Changes to a nanobody designed against a YCII-related protein

The target is a bacterial YCII-related domain-containing protein, possibly a single domain of it.

Target sequence: MPQYAVVAYDYTDAEALDRRLANREAHLAGVRALAQEGCFLSGGAILDDNGKMVGSSAHFQFADRQALEAWLEIEPYMTGRVWERVDIREVKLFDPST

Starting nanobody, numbered sequentially along the chain: QVQLVESGGGSVQPGESLRLSCQASGRISNLYSMAWYRQAPGKQRELVARITINGAQIYGDSAWGRFTISRDNTRNTVYLQMTSLNVEDTAVYYCNGRSSPGIWSGEEDDYWGRGTQVTVSS

Predicted starting complex, target first:
């Protein structure tokens, strides 16, 4: 299955963190569902120097690019105006357990 | 129904910039998202960038760090600003619009322009 790096950056307005916190439970539920299907591999929040969440960095695998794109269109951080910019790159992840 | 017309393509040298425009005729307010795709000879069509109705931007491999998608709702137009162009960016660039999220859409929910040629050569 193709693997993808997804790096997302939050909006920078004064209310951006509030929107992230408000959407966090729905976002995590979706990520857990992907993990159960084997589509979410790793990830977490990008932090600034003060420990504030300002983005996300994650690794996924999907059947193809279109499957990832379709999921992003309904992702709670996309629909909830948390992520302003999302960069996708196909990757080949190293598994250190092998 | 929505018709999409691309413009701004042309021939440029490596390292130069180009801005593509896509004007929608019809009600763009019915579109869930708009995007730029490209297809080089002998290659599959690939997503370059997408902008959703909420203004969020998604960039594929080819655009990462170099291209910017934007939308002007008053002009009913979507732009692709391309910088640091190289020969590998030579392709036909297509404007795409979707009336619903991709997970819910079929082919009839997609609208495509005819494409505009971008050629990067030294």
């Amino acid at each position: 299955m193709p693997q993808y790096a997804v790096v997302a950056y939050d909006y920078t307005d004064a209310e951006a963190l509030d929107r992230r916190l408000a959407n966090r439970e729905a976002h995590l539920a979706g990520v857990r569902a992907l993990a159960q299907e084997g589509c979410f591999l790793s990830g977490g929040a990008i932090l600034d120097d003060n420990g504030k969440m300002v983005g996300s960095s994650a690794h996924f695998q999907f059947a193809d690019r279109q499957a990832l794109e379709a999921w992003l269109e309904i992702e709670p951080y996309m629909t909830g105006r948390v992520w302003e910019r999302v960069d996708i790159r196909e990757v080949k992840l190293f598994d250190p357990s092998t | 129904q929505v018709q999409l017309v691309e413009s701004g393509g042309g021939s440029v040298q490596p390292g130069e910039s180009l801005r593509l425009s896509c004007q929608a005729s019809g009600r763009i307010s019915n579109l869930y998202s708009m995007a730029w795709y490209r297809q080089a000879p002998g290659k599959q069509r690939e997503l370059v960038a997408r902008i959703t109705i909420n203004g969020a931007q998604i960039y594929g491999d080819s655009a990462w760090g170099r291209f910017t998608i934007s939308r002007d709702n008053t002009r009913n137009t979507v732009y692709l600003q391309m910088t640091s162009l190289n020969v590998e960016d030579t392709a036909v660039y297509y404007c795409n619009g979707r009336s619903s999220p991709g997970i819910w859409s079929g082919e009839e929910d997609d609208y495509w322009g005819r494409g505009t040629q971008v050629t990067v050569s030294s």

All structures, and all judgments of whether a change strengthens, weakens or preserves binding, are computed rather than measured.

The first variant combines A56L and G102L. In the starting binder, A56 of CDR2 rests against target M78, and the backbone of G102 in CDR3 hydrogen-bonds to target E73. The variant is a much weaker predicted hit than the starting design, which remains the current lead. No reliable bound arrangement emerges. One of the leucines may be too large for its site, but this pair alone cannot show which.

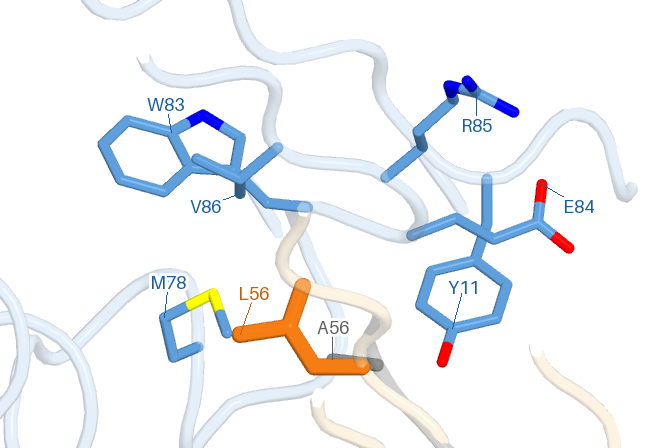
A56L laid onto the earlier design's pose near target Y11, M78 and W83 to V86, with the old side chain gray, the new one orange and target residues blue. Dashes in these pictures mark polar contacts in a single prediction; the text counts only contacts that most of the models share.

The next variant pairs A56T with Q57N. Beside the contact of A56 with target M78, binder Q57 forms backbone hydrogen bonds with E84 and V86 of a target strand. The computed verdict is strongly detrimental, and the model again finds no dependable placement. A branched threonine could crowd the site, or asparagine could unsettle the strand pairing; the two effects are not separated.

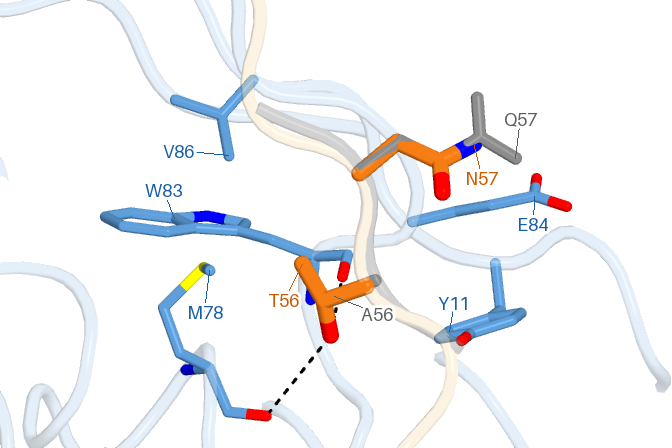
A56T and Q57N, with target Y11, M78, W83, E84 and V86.

G102L is then tested alone, at a glycine whose only contact is its backbone bond to target E73. The change likely makes the nanobody a tighter binder than the current lead, and it is carried forward. L102 keeps that bond and lies against E69, A70 and E73 on the target helix. Binder I103 gains contact with target A70 and binder R50 forms a salt bridge with target E69, while binder Y32 and R98 lose their polar links to E73. Covering the helix with a nonpolar side chain appears to outweigh those losses. The result also points to A56L as the harmful change in the first variant.

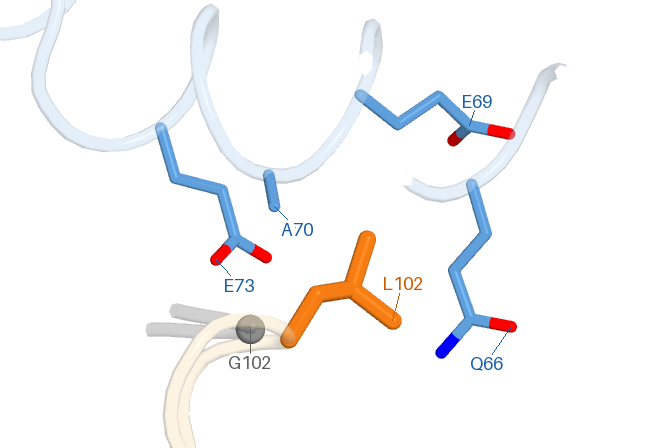
G102L, with target Q66, E69, A70 and E73.

Q57P alters the CDR2 residue whose backbone pairs with target E84 and V86. Introducing it lowers predicted affinity, and it is not kept. P57 retains the bond to V86 but loses the one to E84, as expected for a residue with no amide hydrogen to donate. Binder N54 also loses its backbone bond to target R81. A new backbone bond from binder F67 to target R85 apparently does not compensate for the incomplete pairing.

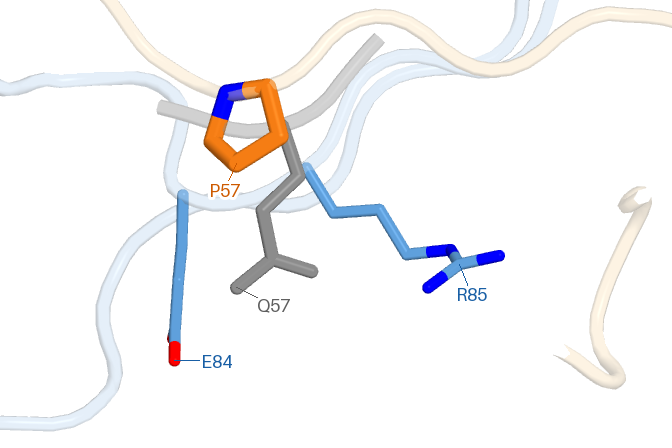
Q57P, with target E84 and R85.

R50F and T52H are made together in CDR2, where R50 holds the salt bridge to target E69 and T52 only grazes target M78. The pair amounts to a large downgrade in modelled binding and is discarded. F50 lies against target E73, H52 scarcely reaches it, and the nanobody shifts on the target. Binder W64 loses contact with target V7, and binder L102 with target E69. Two rigid rings may fit poorly beside the helix, though neither can be blamed individually.

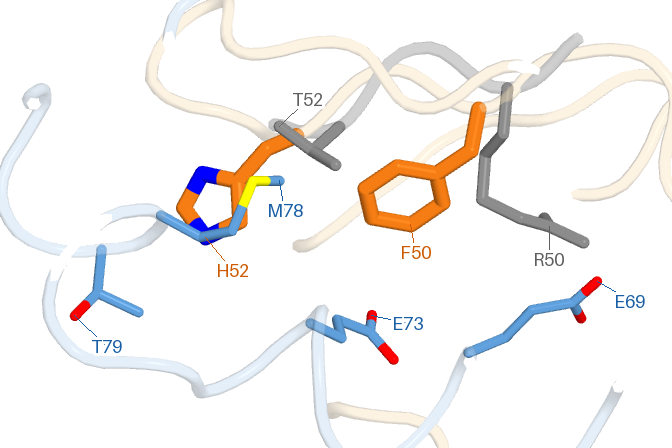
R50F and T52H, with target E69, E73, M78 and T79.

A56V enlarges the binder alanine that rests on target M78. Next to the current lead, this variant is predicted to bind far worse, and no credible complex is obtained. Because this change stands alone, it shows that position 56 is sensitive. Together with the leucine and threonine variants, it suggests that there is little room here for a branched side chain.

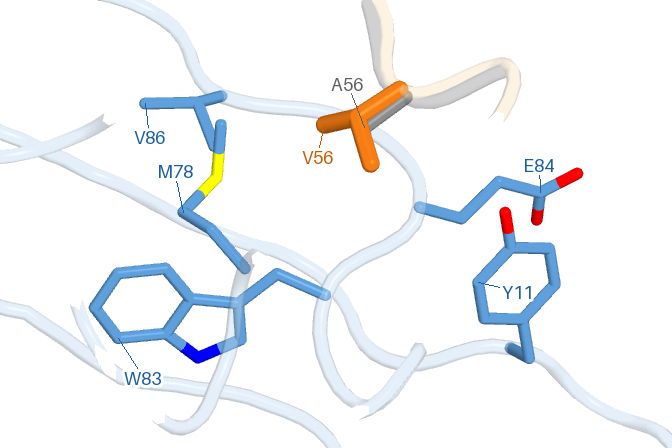
A56V, with target Y11, M78, W83, E84 and V86.

P101I replaces a CDR3 proline that makes only marginal contact with target E73. The result is a much weaker predicted hit than the current lead, with no trustworthy bound position, and P101 stays. So light a contact does not explain the loss. Proline restricts the backbone, and it may hold the loop in the shape that presents neighboring L102 to the helix.

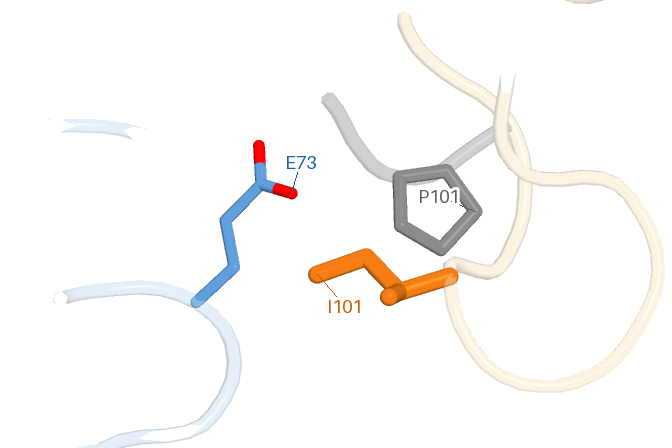
P101I, with target E73.

I58V trims a CDR2 side chain that sits against target M78 and I88. The computed verdict is inconsequential, so the current lead keeps isoleucine. V58 still contacts I88 but no longer M78. A slightly smaller branched, nonpolar residue seems to cover enough of this hydrophobic patch.

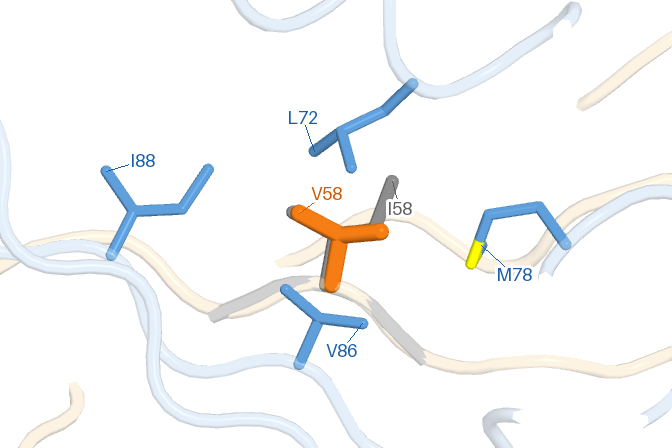
I58V, with target L72, M78, V86 and I88.

T52L changes the binder threonine at the edge of target M78. It likely yields a tighter binder, and it joins G102L in the current lead. L52 settles against target E73, as does binder Y32, and binder N54 gains a hydrogen bond to the backbone of target M78. Binder I103 loses contact with target A70. Glutamate has a nonpolar stem beneath its charged tip, and leucine plausibly has the reach and shape to cover it.

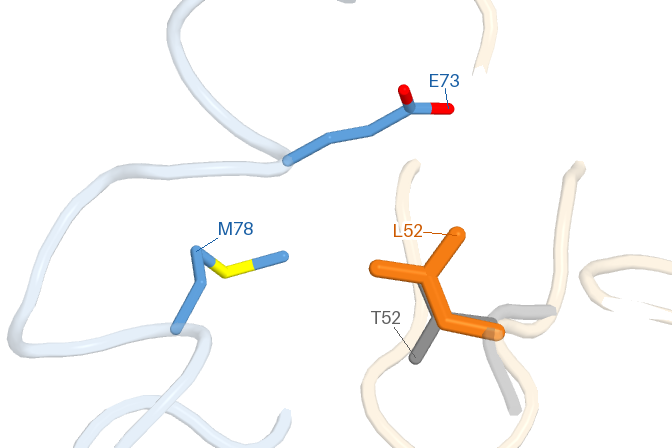
T52L, with target E73 and M78.

Y32Q removes the CDR1 aromatic ring that now leans on target E73. Introducing it leaves predicted affinity about the same, and it is not adopted. Q32 makes no persistent contact with the target. The ring therefore appears to contribute little, perhaps because binder L52 and L102 already cover E73.

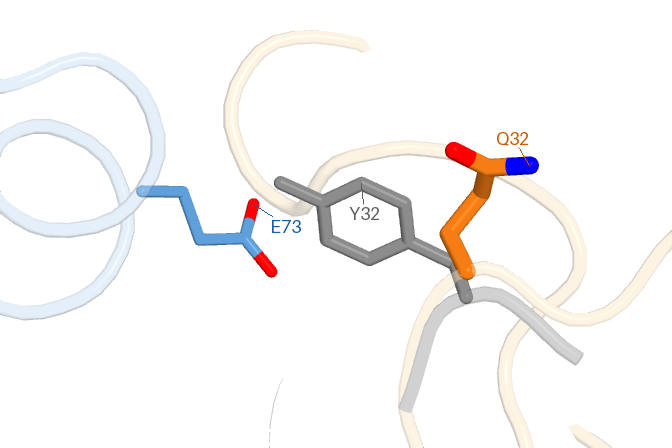
Y32Q, with target E73.

Y32N puts a shorter amide in place of the same tyrosine beside target E73. It is a neutral change for modelled binding, and the current lead keeps Y32. N32 only brushes E73. The agreement between the two amides suggests that this position is peripheral to the interface.

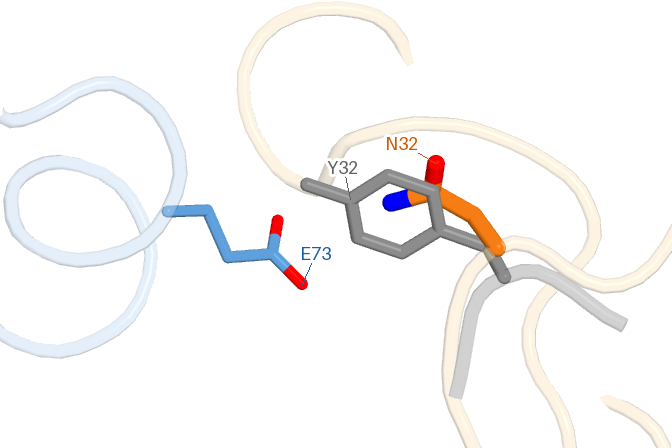
Y32N, with target E73.

I58A and Y59R alter adjacent CDR2 residues. In the current lead, I58 contacts target L72, M78 and I88, while Y59 lies over target R85 and D87 and pairs its backbone with V86 and I88. Compared with that design, the variant is predicted to bind far worse and is dropped. A58 hardly reaches V86 and I88. R59 keeps the backbone bonds and forms a salt bridge with D87, but brings its positive charge close to R85. Binder R50 also loses its bridge to target E69. Lost hydrophobic contact, charge repulsion or both could be responsible.

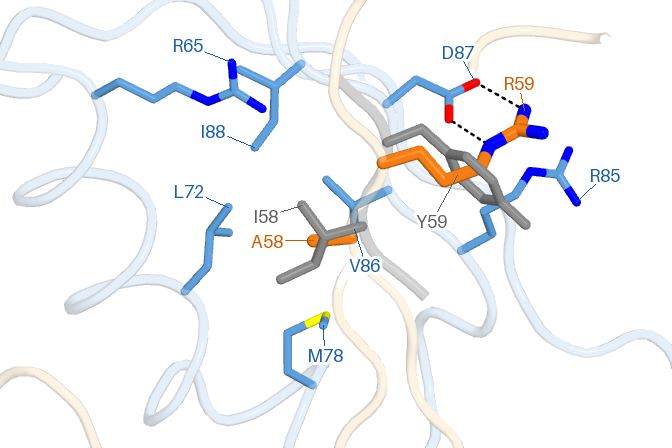
I58A and Y59R, with target R65, L72, M78 and R85 to I88.

G55L and L102F are combined next. Binder G55 lightly touches target Y11 and E84, and binder L102 covers target E69, A70 and E73. The variant is a predicted hit comparable to the current lead, and neither change is retained. L55 remains at the margin, while F102 preserves the leucine's contacts and adds target Q66. Both sites seem to accept a larger side chain without net benefit, although opposing effects could cancel.

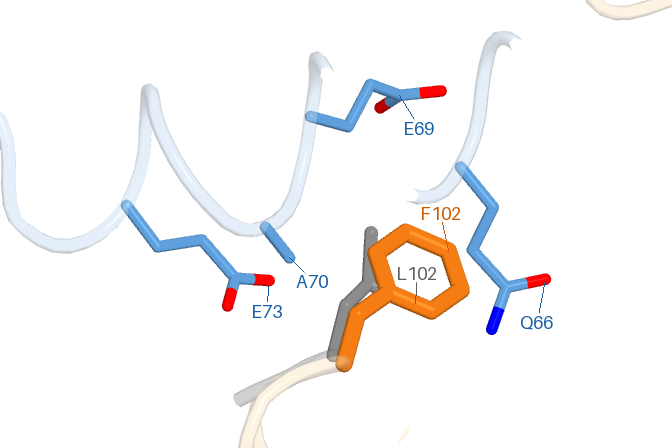
L102F, with target Q66, E69, A70 and E73.

R50S and N54L remove two polar side chains from CDR2. R50 bridges to target E69, and N54 hydrogen-bonds to the backbone of target M78 and, through its own backbone, to target R81. The computed effect is inconsequential, and the current lead stands. S50 has no lasting target contact. L54 loses the M78 bond but keeps the one to R81 and lies against that residue, while binder R98 regains a salt bridge with target E73. The bridge from R50 thus seems dispensable, at least alongside these new contacts.

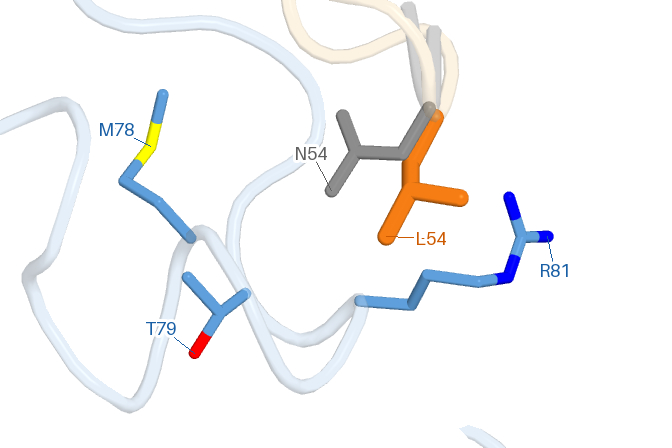
N54L, with target M78, T79 and R81.

Another variant couples I58V with Y59D, changing the binder isoleucine on target L72, M78 and I88 and the tyrosine over target R85 and D87. It likely makes a much looser binder and is set aside. V58 contacts only I88. D59 gains a salt bridge with R85 and a backbone bond to target R65, but sits near the like charge of D87 and loses the backbone pairing with I88. Since I58V alone is neutral in an earlier lead, Y59D is the probable cause. With opposite charges side by side on the target, either charge at position 59 may be repelled by one of them.

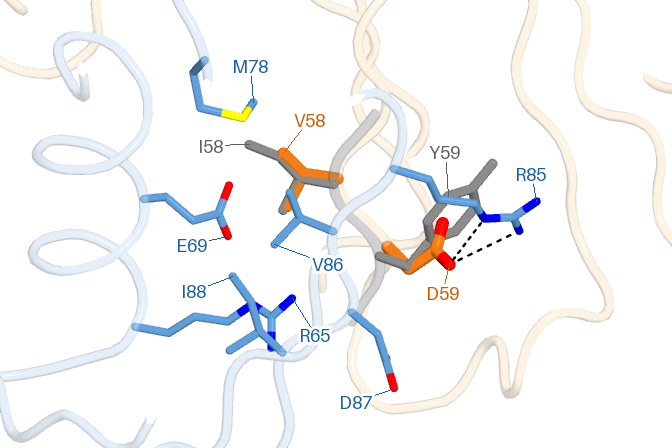
I58V and Y59D, with target R65, E69, M78 and R85 to I88.

A56P and I103P place prolines in CDR2 and CDR3, where A56 contacts target M78 and I103 contacts target I74. Introducing them raises predicted affinity, and both are carried forward. P56 stays on M78, and P103 touches target A70 as well as I74. Binder N54 gains a hydrogen bond to the backbone of target T79, while binder R50 loses its bridge to target E69. The prolines may stiffen the loops in their bound shapes, and the compact ring at 56 may fit where branched side chains do not. Neither is tested alone, so the gain belongs to the pair.

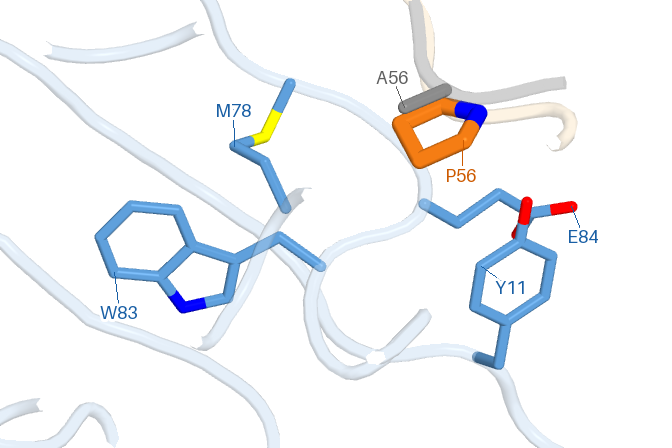
A56P, with target Y11, M78, W83 and E84.

The best design overall carries T52L, A56P, G102L and I103P. It is predicted to bind far better than the starting nanobody, and its interface is modelled with confidence.

Final sequence: QVQLVESGGGSVQPGESLRLSCQASGRISNLYSMAWYRQAPGKQRELVARILINGPQIYGDSAWGRFTISRDNTRNTVYLQMTSLNVEDTAVYYCNGRSSPLPWSGEEDDYWGRGTQVTVSS

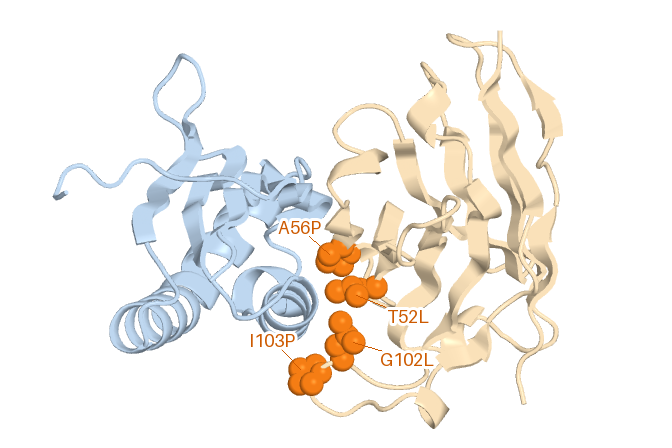
The final complex, with the target pale blue, the binder pale orange and the side chains that differ from the start as orange spheres.

The predictions favor a binder that pairs with the target strand and covers the adjacent helix. Along the strand, the backbones of binder Q57, Y59 and D61 bond to target E84, V86 and I88. This arrangement suits a residue with a free amide hydrogen at 57, isoleucine or valine at 58, and an uncharged tyrosine at 59. In the framework, D61 bridges to target R65, and W64 covers target V7 and D87 to R89, although neither position is varied.

On the helix, the predictions favor nonpolar contact despite the acidic surface: leucine at binder 52 against target E73, and leucine or possibly phenylalanine at 102 across target Q66 to E73. They also favor keeping binder P101, and prolines together at 56 and 103, against target M78 and I74 respectively. Binder positions 32, 54 and 55 appear more tolerant, as does 50 when given a small residue. The changes to avoid are branched side chains at 56, proline at 57, isoleucine at 101, aromatic rings at both 50 and 52, and probably a charge at 59 or a cut to alanine at 58.